# Recognition of PurS by an antibody Fv

The target is the phosphoribosylformylglycinamidine synthase subunit PurS, from the Terrabacteria group.

Target sequence: MIKVNVYVTLKKEILDTQGLVIKNAIPQIGFNNVENVRFGKFIQLEIEQRSKSEEDIKKEIEYLCDRLLSNPIIEDFKYEIL

Starting heavy (HC) and light (LC) chains, each numbered sequentially: VH: QVQLVQSGAEVKKPGSSVKVSCKASGGTFSGFYVSWVRQAPGQGLEWMGWIWVLQGNTNYAQKFQGRVIITADESSNTAYMELNSLKSEDTAVYYCAKGVYVRSGSSKPRSGHYINIWGQGTMVTVSS VL: DIVLTQTPLSLPVSLGDQASISCRSSQSLEDDDGDNFLHWYLQKPGQSPKLLIYKASNRESGVPDRFSGSGSGTDFTLKISRVEAEDLGVYFCSQGVQSIPHTFGAGTKLELK

Backbone model:
């Protein structure tokens, strides 16, 4: 099993409306020192490897990120192999 | 959490070879980058190379190319570092270390590794 | 290759002092999302190195919040807000950018005056 963490956020040029709603709400609970909020998805994968190739495993993860876990038009992804 | 347990200290003569083992426990080596890093007495850290355990492909620091052999046995969760043609300046503590691969960036993605788990170290003393 | 230059090489302190350690990289370690591939390790006397900070500013689990990392591009700083006896040892910065040999700074020894 290969453990992978995937992080998905909106591209910088796309308005992060959920982050903005959270940022605007934070002062209402008594905090005035939060300068910015970014909202995104955290996805944990456990992958049964079909290949021993490092490159093939990376391609599989990137295919999942591009085709399912993110919308590449409006989102960016990052991942870690643990 | 994965733990890395290394073989015991060794005393070697110049010209001989040493093979240090590194066994993973609490998990498997599957999907792991394993690095080998050494530290001479009173000195800093020196990266020797790494292995992608599943395929056995390696990358060696140029200083050690031709003298170091890094291998892994996935079935036993053990990695090995063999250093040949030992000299007195090879006296050091040898560490195995587990890396985390990171890929990030958007239009120009970048990737790399950092080490999150170190073995306890293996002292190798080379003396005549 | 990427060269990491640490300053100072020796940092004498009293307990409770603030400490600051610098690492300069010969090349930018930043990606286009603002992540920086620079990491900090502490090696206490007689022990293996231990990860403190990864990707410039992220504390590893179990690392006290008196440790903080900052910086971007080529210039990075590790700060300790109040030095405790357990913080003494050698601090190394490191990079492991893909396709480049993994390198470490020369180390900064944090020691009592």
């Amino acid at each position: 099993m290969i453990k992978v963490n995937v992080y998905v956020t909106l591209k910088k040029e796309i308005l992060d409306t959920q982050g903005l709603v959270i940022k605007n709400a934070i002062p209402q609970i008594g905090f005035n020192n939060v300068e910015n909020v970014r909202f995104g998805k955290f996805i944990q994968l456990e992958i049964e490897q079909r290949s021993k190739s490092e490159e093939d495993i990376k391609k599989e993860i990137e295919y999942l990120c591009d085709r399912l876990l993110s919308n590449p038009i409006i989102e960016d992804f990052k991942y870690e192999i643990l | 959490q994965v733990q890395l347990v290394q073989s015991g200290a060794e005393v070697k003569k110049p010209g001989s070879s040493v093979k240090v083992s590194c066994k993973a426990s609490g998990g498997t080596f599957s999907g792991f980058y394993v690095s080998w890093v050494r530290q001479a007495p009173g000195q800093g850290l020196e990266w020797m190379g790494w292995i992608w355990v599943l395929q056995g492909n390696t990358n060696y620091a140029q200083k050690f190319q031709g003298r170091v052999i890094i291998t892994a046995d996935e079935s036993s969760n053990t990695a090995y570092m063999e250093l040949n043609s030992l000299k007195s300046e090879d006296t050091a503590v040898y560490y195995c270390a587990k890396g985390v691969y990171v890929r990030s960036g958007s239009s120009k993605p970048r990737s790399g590794h950092y080490i999150n788990i170190w073995g306890q170290g293996t002292m190798v003393t080379v003396s005549s | 290759d990427i060269v990491l230059t640490q300053t100072p090489l020796s940092l004498p302190v009293s307990l409770g002092d603030q400490a600051s350690i610098s690492c300069r990289s010969s090349q930018s370690l930043e990606d286009d999302d603002g992540d920086n591939f620079l990491h900090w390790y502490l090696q206490k006397p007689g022990q293996s190195p231990k990860l403190l900070i990864y990707k410039a500013s992220n504390r590893e689990s179990g690392v006290p919040d008196r440790f903080s990392g900052s910086g971007s591009g080529t210039d990075f700083t590790l700060k300790i807000s109040r030095v405790e006896a357990e913080d003494l040892g050698v601090y190394f910065c490191s990079q492991g950018v893909q396709s480049i040999p993994h390198t470490f700074g020369a180390g900064t020894k944090l020691e009592l005056k």

All structures and binding effects described here come from computation rather than measurement.

## The HC loops and the target's edge strand

The first variant is HC G31T + HC L54G. In CDR-H1, Gly31 grazes target Ile2, Ile81 and Leu82, while Leu54 of CDR-H2 rests against target Gln49 and Lys52. Predicted affinity falls sharply, and the mutations are discarded. No reliable bound arrangement emerges. Threonine may crowd a tight spot, or glycine may remove useful packing, but the pair cannot be separated.

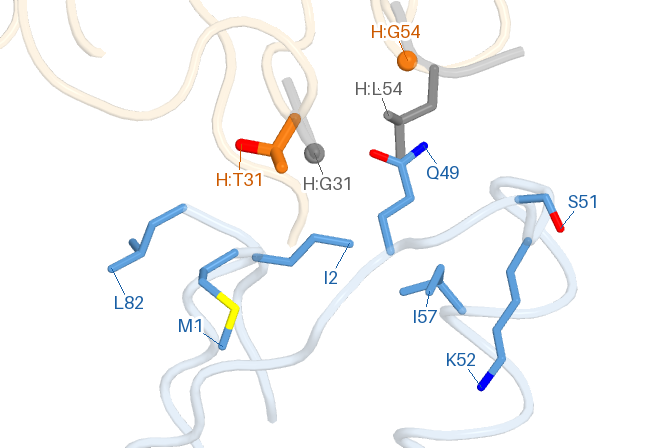
HC G31T + HC L54G near target Ile2, Gln49, Lys52 and Leu82, with old side chains in gray, new ones in orange and target residues in blue. Each close-up shows one of several predicted models, with close polar atoms joined by dashes; the text counts only contacts that most of the models share.

HC R103S replaces a CDR-H3 arginine that forms a salt bridge with target Glu62, lies against Phe77 and Tyr79, and hydrogen-bonds to Tyr79 backbone to backbone. The variant is predicted to bind better and becomes the parent. Serine keeps the packing and backbone bond with Tyr79. New backbone bonds join HC Gly105 to target Phe77 and HC Gln55 to target Lys52, and HC Glu74 forms a salt bridge with that lysine, although HC Ser104 leaves target Lys78. A small side chain probably lets the loop settle along the target strand, outweighing the lost bridge to Glu62.

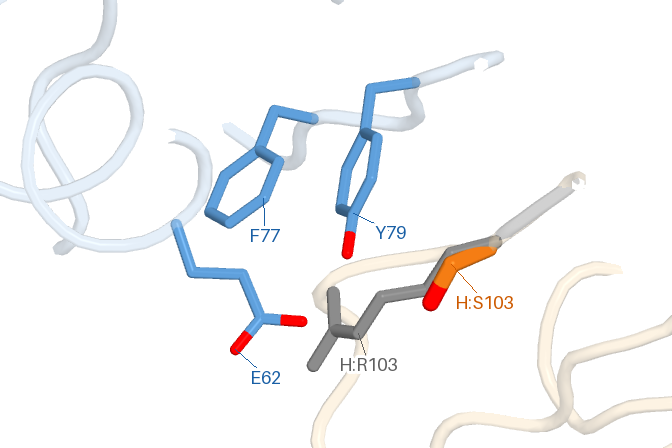
HC R103S beside target Glu62, Phe77 and Tyr79.

## Around target Lys52, Glu54 and Ile57

In HC Y33W + HC L54F, the original tyrosine packs and hydrogen-bonds with target Glu54, and the leucine contacts target Gln49 and Lys52. Predicted affinity is lower, so the parent stays. Trp33 reaches Glu54 without the hydrogen bond, Phe54 keeps only Gln49, and HC Gln55 loses its bonds to the target backbone. Either the missing hydroxyl or the added bulk could be responsible.

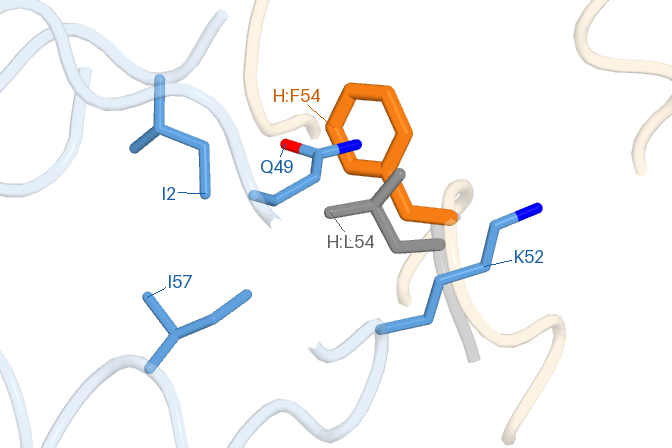
HC L54F with target Ile2, Gln49, Lys52 and Ile57.

HC W52F + LC D33I alters both chains. HC Trp52 covers target Glu54 and Ile57 and donates a hydrogen bond to the Lys52 backbone. LC Asp33, in CDR-L1, touches target Lys78 but sits near the like-charged Asp76. This variant is superior by the score, and both mutations are carried forward.

Phe52 preserves the packing without the hydrogen bond, and Ile33 lies against both Asp76 and Lys78. HC Thr28 meets target Met1 and HC Ser104 returns to Lys78, while the HC Glu74 salt bridge and HC Gly105 backbone bond disappear. Relief of charge repulsion is a plausible benefit, though neither mutation is tested alone.

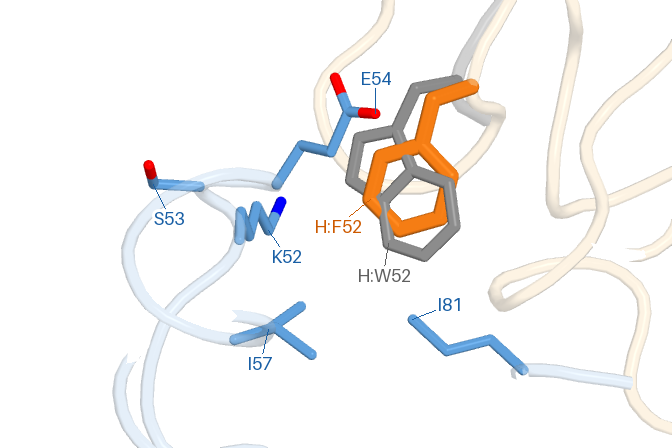
HC W52F among target Lys52, Ser53, Glu54, Ile57 and Ile81.

HC F52I + HC S104Q exchanges the ring against target Glu54 and Ile57 and the serine against target Lys78. The pair is predicted to be severely damaging and is dropped. The complex cannot be modelled with confidence. Branched isoleucine may be a poor substitute for a flat ring, but the longer glutamine could also contribute.

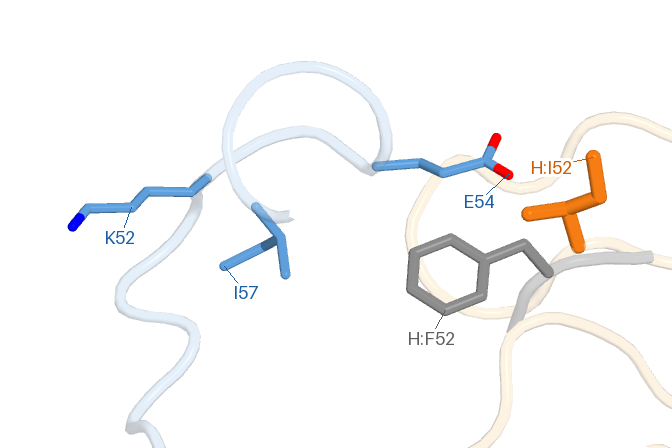
HC F52I near target Lys52, Glu54 and Ile57.

## Aromatic contacts and their surroundings

HC Y101L changes a CDR-H3 tyrosine that packs against target Lys58, Tyr79 and Ile81 and shares a backbone hydrogen bond with Ile81. Predicted affinity falls steeply, and tyrosine is retained. Leucine keeps Lys58, Ile81 and the backbone bond but no longer reaches Tyr79. Hydrophobicity alone seems insufficient where an aromatic side chain can span the whole patch.

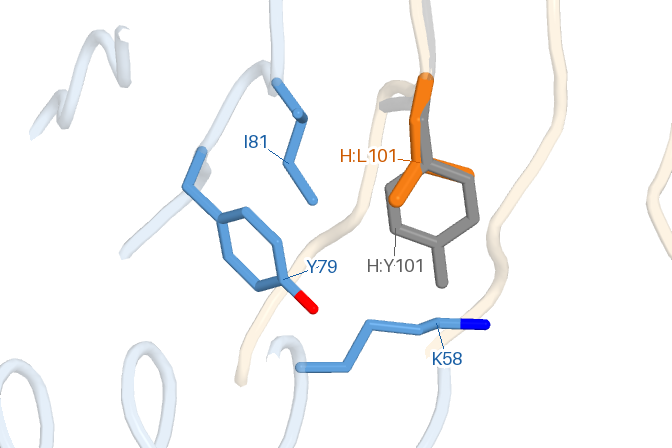
HC Y101L facing target Lys58, Tyr79 and Ile81.

HC F52Y adds a hydroxyl to the ring that contacts target Glu54 and Ile57. The variant is inferior by the score and is set aside. Tyr52 holds Glu54 but loses Ile57, and HC Thr28 leaves target Met1, although the salt bridge from HC Glu74 to target Lys52 returns. The polar tip probably fits poorly beside isoleucine and shifts the ring.

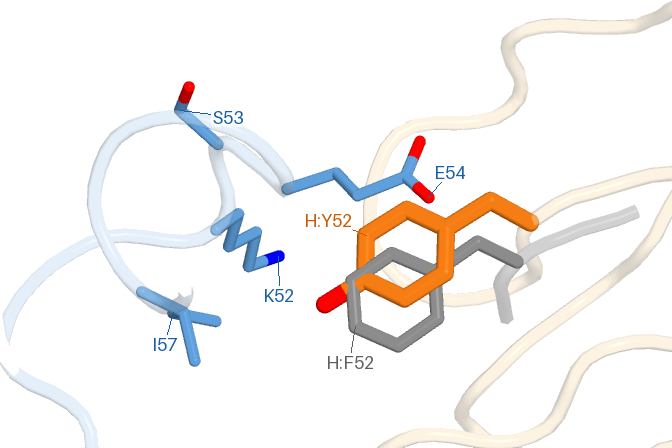
HC F52Y with target Lys52, Ser53, Glu54 and Ile57.

HC G105F puts a ring on a residue that only brushes target Phe77. It is predicted to bind worse, so glycine stays. Phe105 packs against target Glu62 and Phe77 and makes a backbone bond with the latter, while HC Ser104 loses target Lys78. The added contacts do not explain the decline; the loop may need glycine's conformational freedom.

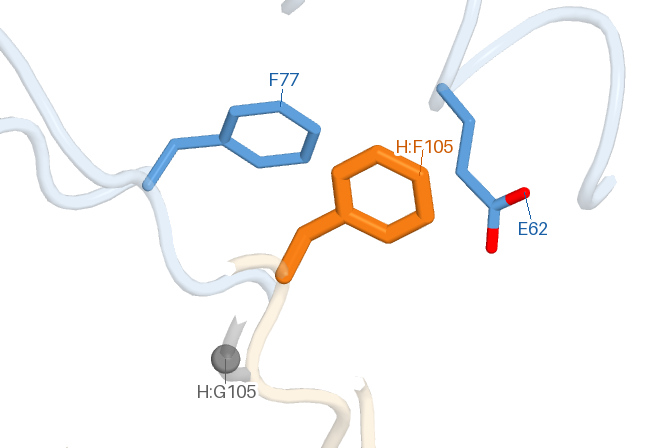
HC G105F beside target Glu62 and Phe77.

At the base of CDR-H3, HC K98I removes a lysine in marginal contact with target Leu82. Predicted affinity drops, and the parent is unchanged. Ile98 has no persistent contact with the target. HC Val100 gains target Glu80 and Leu82, and HC Tyr33 bonds to target Lys58, but HC Thr28 loses target Met1. The effect may be indirect, through the way this position supports the loop.

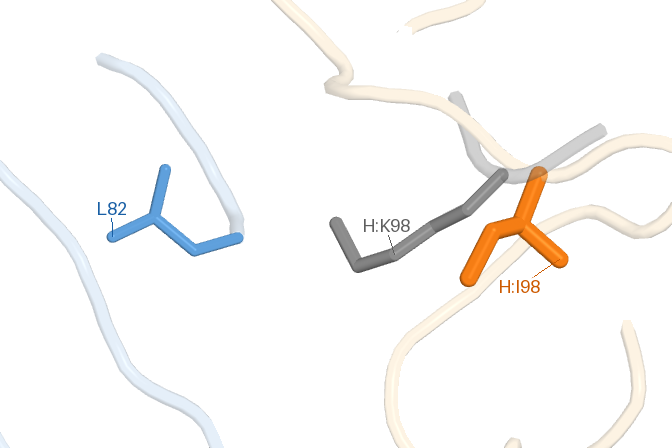
HC K98I near target Leu82.

## CDR-H2 and the flanks of CDR-H3

HC W50H + HC S104Q replaces a tryptophan at the fringe of target Glu54 and the serine against target Lys78. The pair is predicted to be damaging and is not kept. Gln104 still contacts Lys78, whereas His50 makes no lasting target contact. CDR-H2 rearranges: Phe52 trades target Ile57 for Ile2, Leu54 trades target Lys52 for Arg50, and Gln55 loses its bond to the Glu54 backbone. HC Ser30 gains a bond to the target Met1 backbone.

Trp50 may therefore brace its loop. Because Gln104 fits into a complex here, Ile52 becomes the likelier cause of the earlier severe loss, though this is unproven.

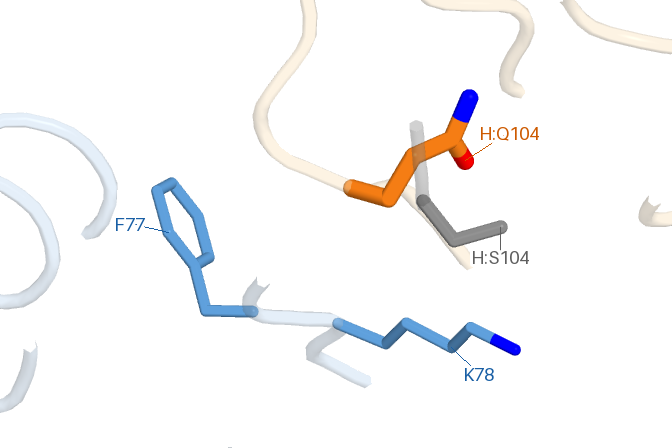
HC S104Q with target Phe77 and Lys78.

HC Q55K affects a glutamine that lies along target Lys52 and Ser53 and hydrogen-bonds to the Glu54 backbone. Predicted affinity is lower, and glutamine remains. Lys55 touches target Ser51, Lys52 and Ser53 but lacks that bond, while HC Leu54 releases Lys52 and HC Thr28 releases Met1. A neutral amide probably suits this spot better than a positive charge beside a target lysine.

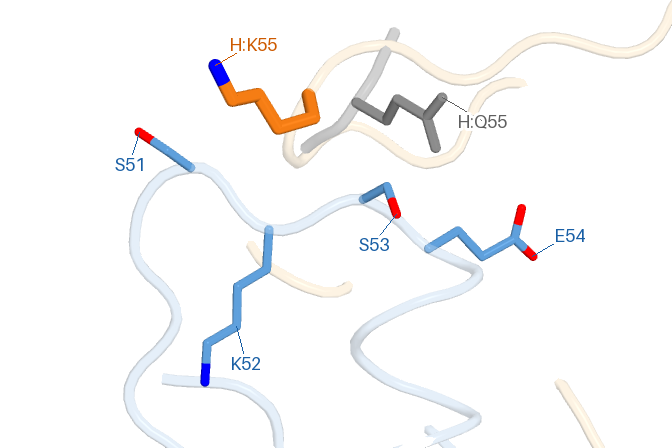
HC Q55K along target Ser51, Lys52, Ser53 and Glu54.

HC Y101F + HC G105A takes the hydroxyl from the ring spanning target Lys58, Tyr79 and Ile81, and adds a methyl to the glycine skimming target Phe77. The result is inferior by the score, and neither mutation is adopted. Phe101 keeps the tyrosine's contacts, and Ala105 packs and forms a backbone bond with Phe77. However, HC Ser104 loses target Lys78 and LC Ile33 loses target Asp76. The Ser104 loss echoes G105F, suggesting that a side chain at 105 displaces the loop, although the missing hydroxyl may also matter.

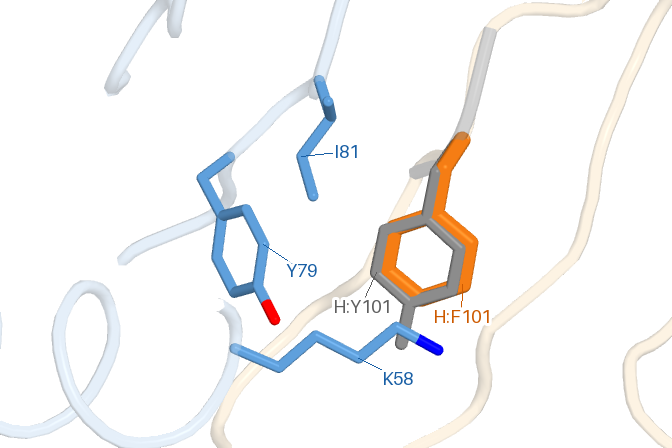
HC Y101F against target Lys58, Tyr79 and Ile81.

## The target's termini and the central interface

HC G31Y enlarges the glycine lying close to target Ile2, Ile81 and Leu82. This variant is predicted to bind much worse and is rejected. Tyr31 packs against target Ile2, Gln49 and Ile57, while HC Leu54 loses target Lys52. Together with the earlier variant containing Thr31, this suggests that the site has little room or needs a backbone shape that favors glycine.

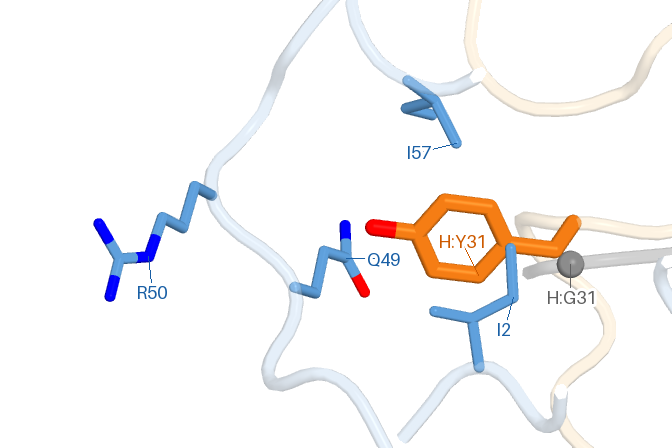
HC G31Y among target Ile2, Gln49, Arg50 and Ile57.

HC T28L changes the threonine resting on target Met1. Predicted affinity falls, so threonine is kept. Leu28 reaches both Met1 and Lys3, but CDR-H2 shifts. HC Leu54 moves from target Lys52 to Ile2 and Arg50, HC Gln55 switches its bond from the Glu54 backbone to that of Arg50, and HC Phe52 loses Ile57. The peripheral gain apparently costs a better fit at the center.

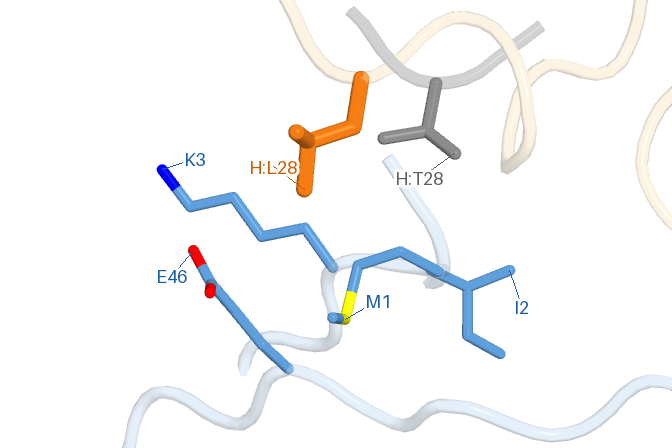
HC T28L near target Met1, Ile2, Lys3 and Glu46.

In HC N57P + HC S103Q, the original asparagine hydrogen-bonds to target Glu54, and the serine packs and pairs its backbone with target Tyr79. The variant is predicted to bind worse, leaving the parent in place. Pro57 touches Glu54 but cannot donate a hydrogen bond. Gln103 keeps Tyr79 and adds a bond to target Glu62. Despite other new contacts from CDR-H2, HC Phe52, Leu54 and Thr28 lose target Ile57, Lys52 and Met1, respectively. Proline may distort its loop, or glutamine, like arginine before it, may be too long.

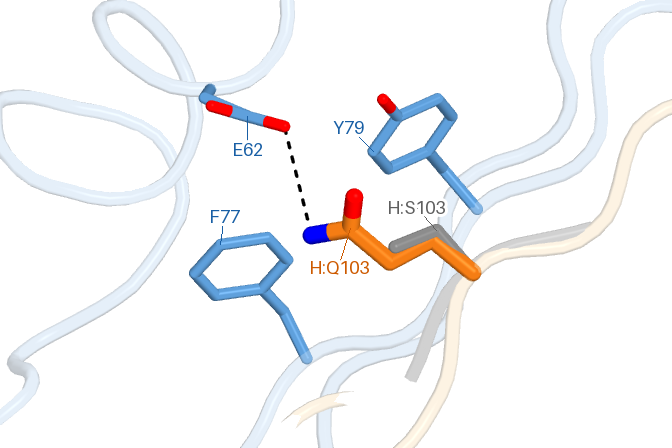
HC S103Q beside target Glu62, Phe77 and Tyr79.

HC F32N replaces a CDR-H1 ring that makes only glancing contact with target Leu82. It is predicted to be damaging and is not retained. Asn32 hydrogen-bonds to the Leu82 backbone and HC Glu74 regains its bridge to target Lys52, but HC Thr28 and Ser104 lose target Met1 and Lys78. The ring may mainly support the antibody's own loops.

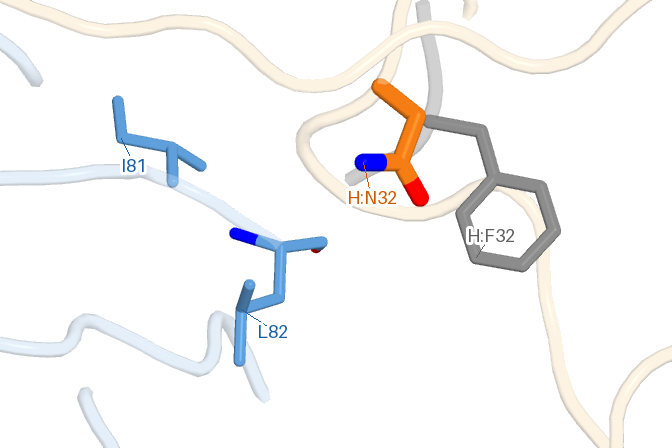
HC F32N with target Ile81 and Leu82.

HC Y101D substitutes a short acid for the tyrosine covering target Lys58, Tyr79 and Ile81. Predicted affinity is far lower, and the parent stands. No dependable complex is obtained. Although Lys58 offers an opposite charge, aspartate probably leaves the nonpolar patch uncovered and brings a negative charge near target Glu54.

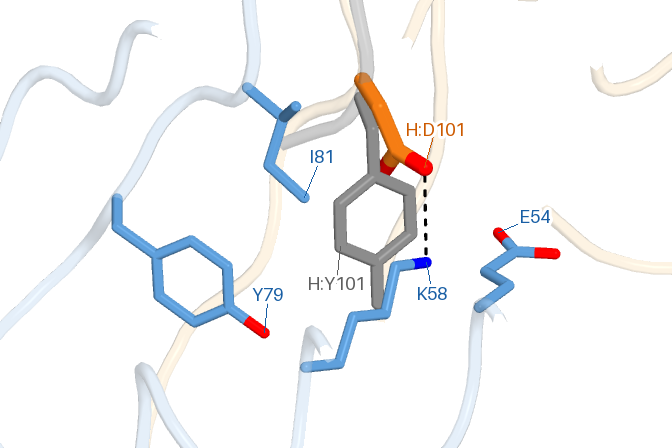
HC Y101D near target Glu54, Lys58, Tyr79 and Ile81.

## What the target favors

The best design combines HC W52F + HC R103S + LC D33I. It is predicted to bind far better than the starting antibody, with moderate confidence in the modelled interface.

Final sequence: VH: QVQLVQSGAEVKKPGSSVKVSCKASGGTFSGFYVSWVRQAPGQGLEWMGWIFVLQGNTNYAQKFQGRVIITADESSNTAYMELNSLKSEDTAVYYCAKGVYVSSGSSKPRSGHYINIWGQGTMVTVSS VL: DIVLTQTPLSLPVSLGDQASISCRSSQSLEDDIGDNFLHWYLQKPGQSPKLLIYKASNRESGVPDRFSGSGSGTDFTLKISRVEAEDLGVYFCSQGVQSIPHTFGAGTKLELK

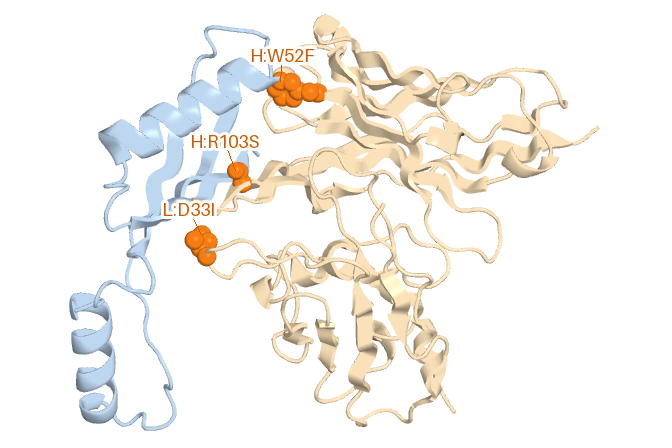
The whole final complex, with the target in pale blue, the binder in pale orange and side chains that differ from the start as orange spheres.

The predictions favor a CDR-H3 that pairs its backbone with target Tyr79 and Ile81, using tyrosine at HC 101 to cover Lys58, Tyr79 and Ile81, a small serine at HC 103 and glycine at HC 105. Around target Glu54, they favor an unsubstituted phenyl ring at HC 52 that also reaches Ile57, with neutral hydrogen-bond donors at HC Tyr33, Gln55 and Asn57. HC Leu54 covers target Gln49 and Lys52, and HC Thr28 meets Met1. Target Lys78 is held by HC Ser104 and a salt bridge from LC Asp35, though LC Lys55 sits near its like charge. Beside target Asp76, the favored design has a nonpolar residue at LC 33 in place of an acid.

The predictions disfavor side chains at HC Gly31 and Gly105, a nonaromatic residue at HC 101, a hydroxyl on the ring at HC 52 and a positive charge at HC 55. They also advise caution in replacing HC Phe32, Trp50 and Lys98, which contact the target only lightly but may shape the loops. Extra contacts at the rim tend not to pay when they disturb the packing on target Lys52, Ile57 or Lys78.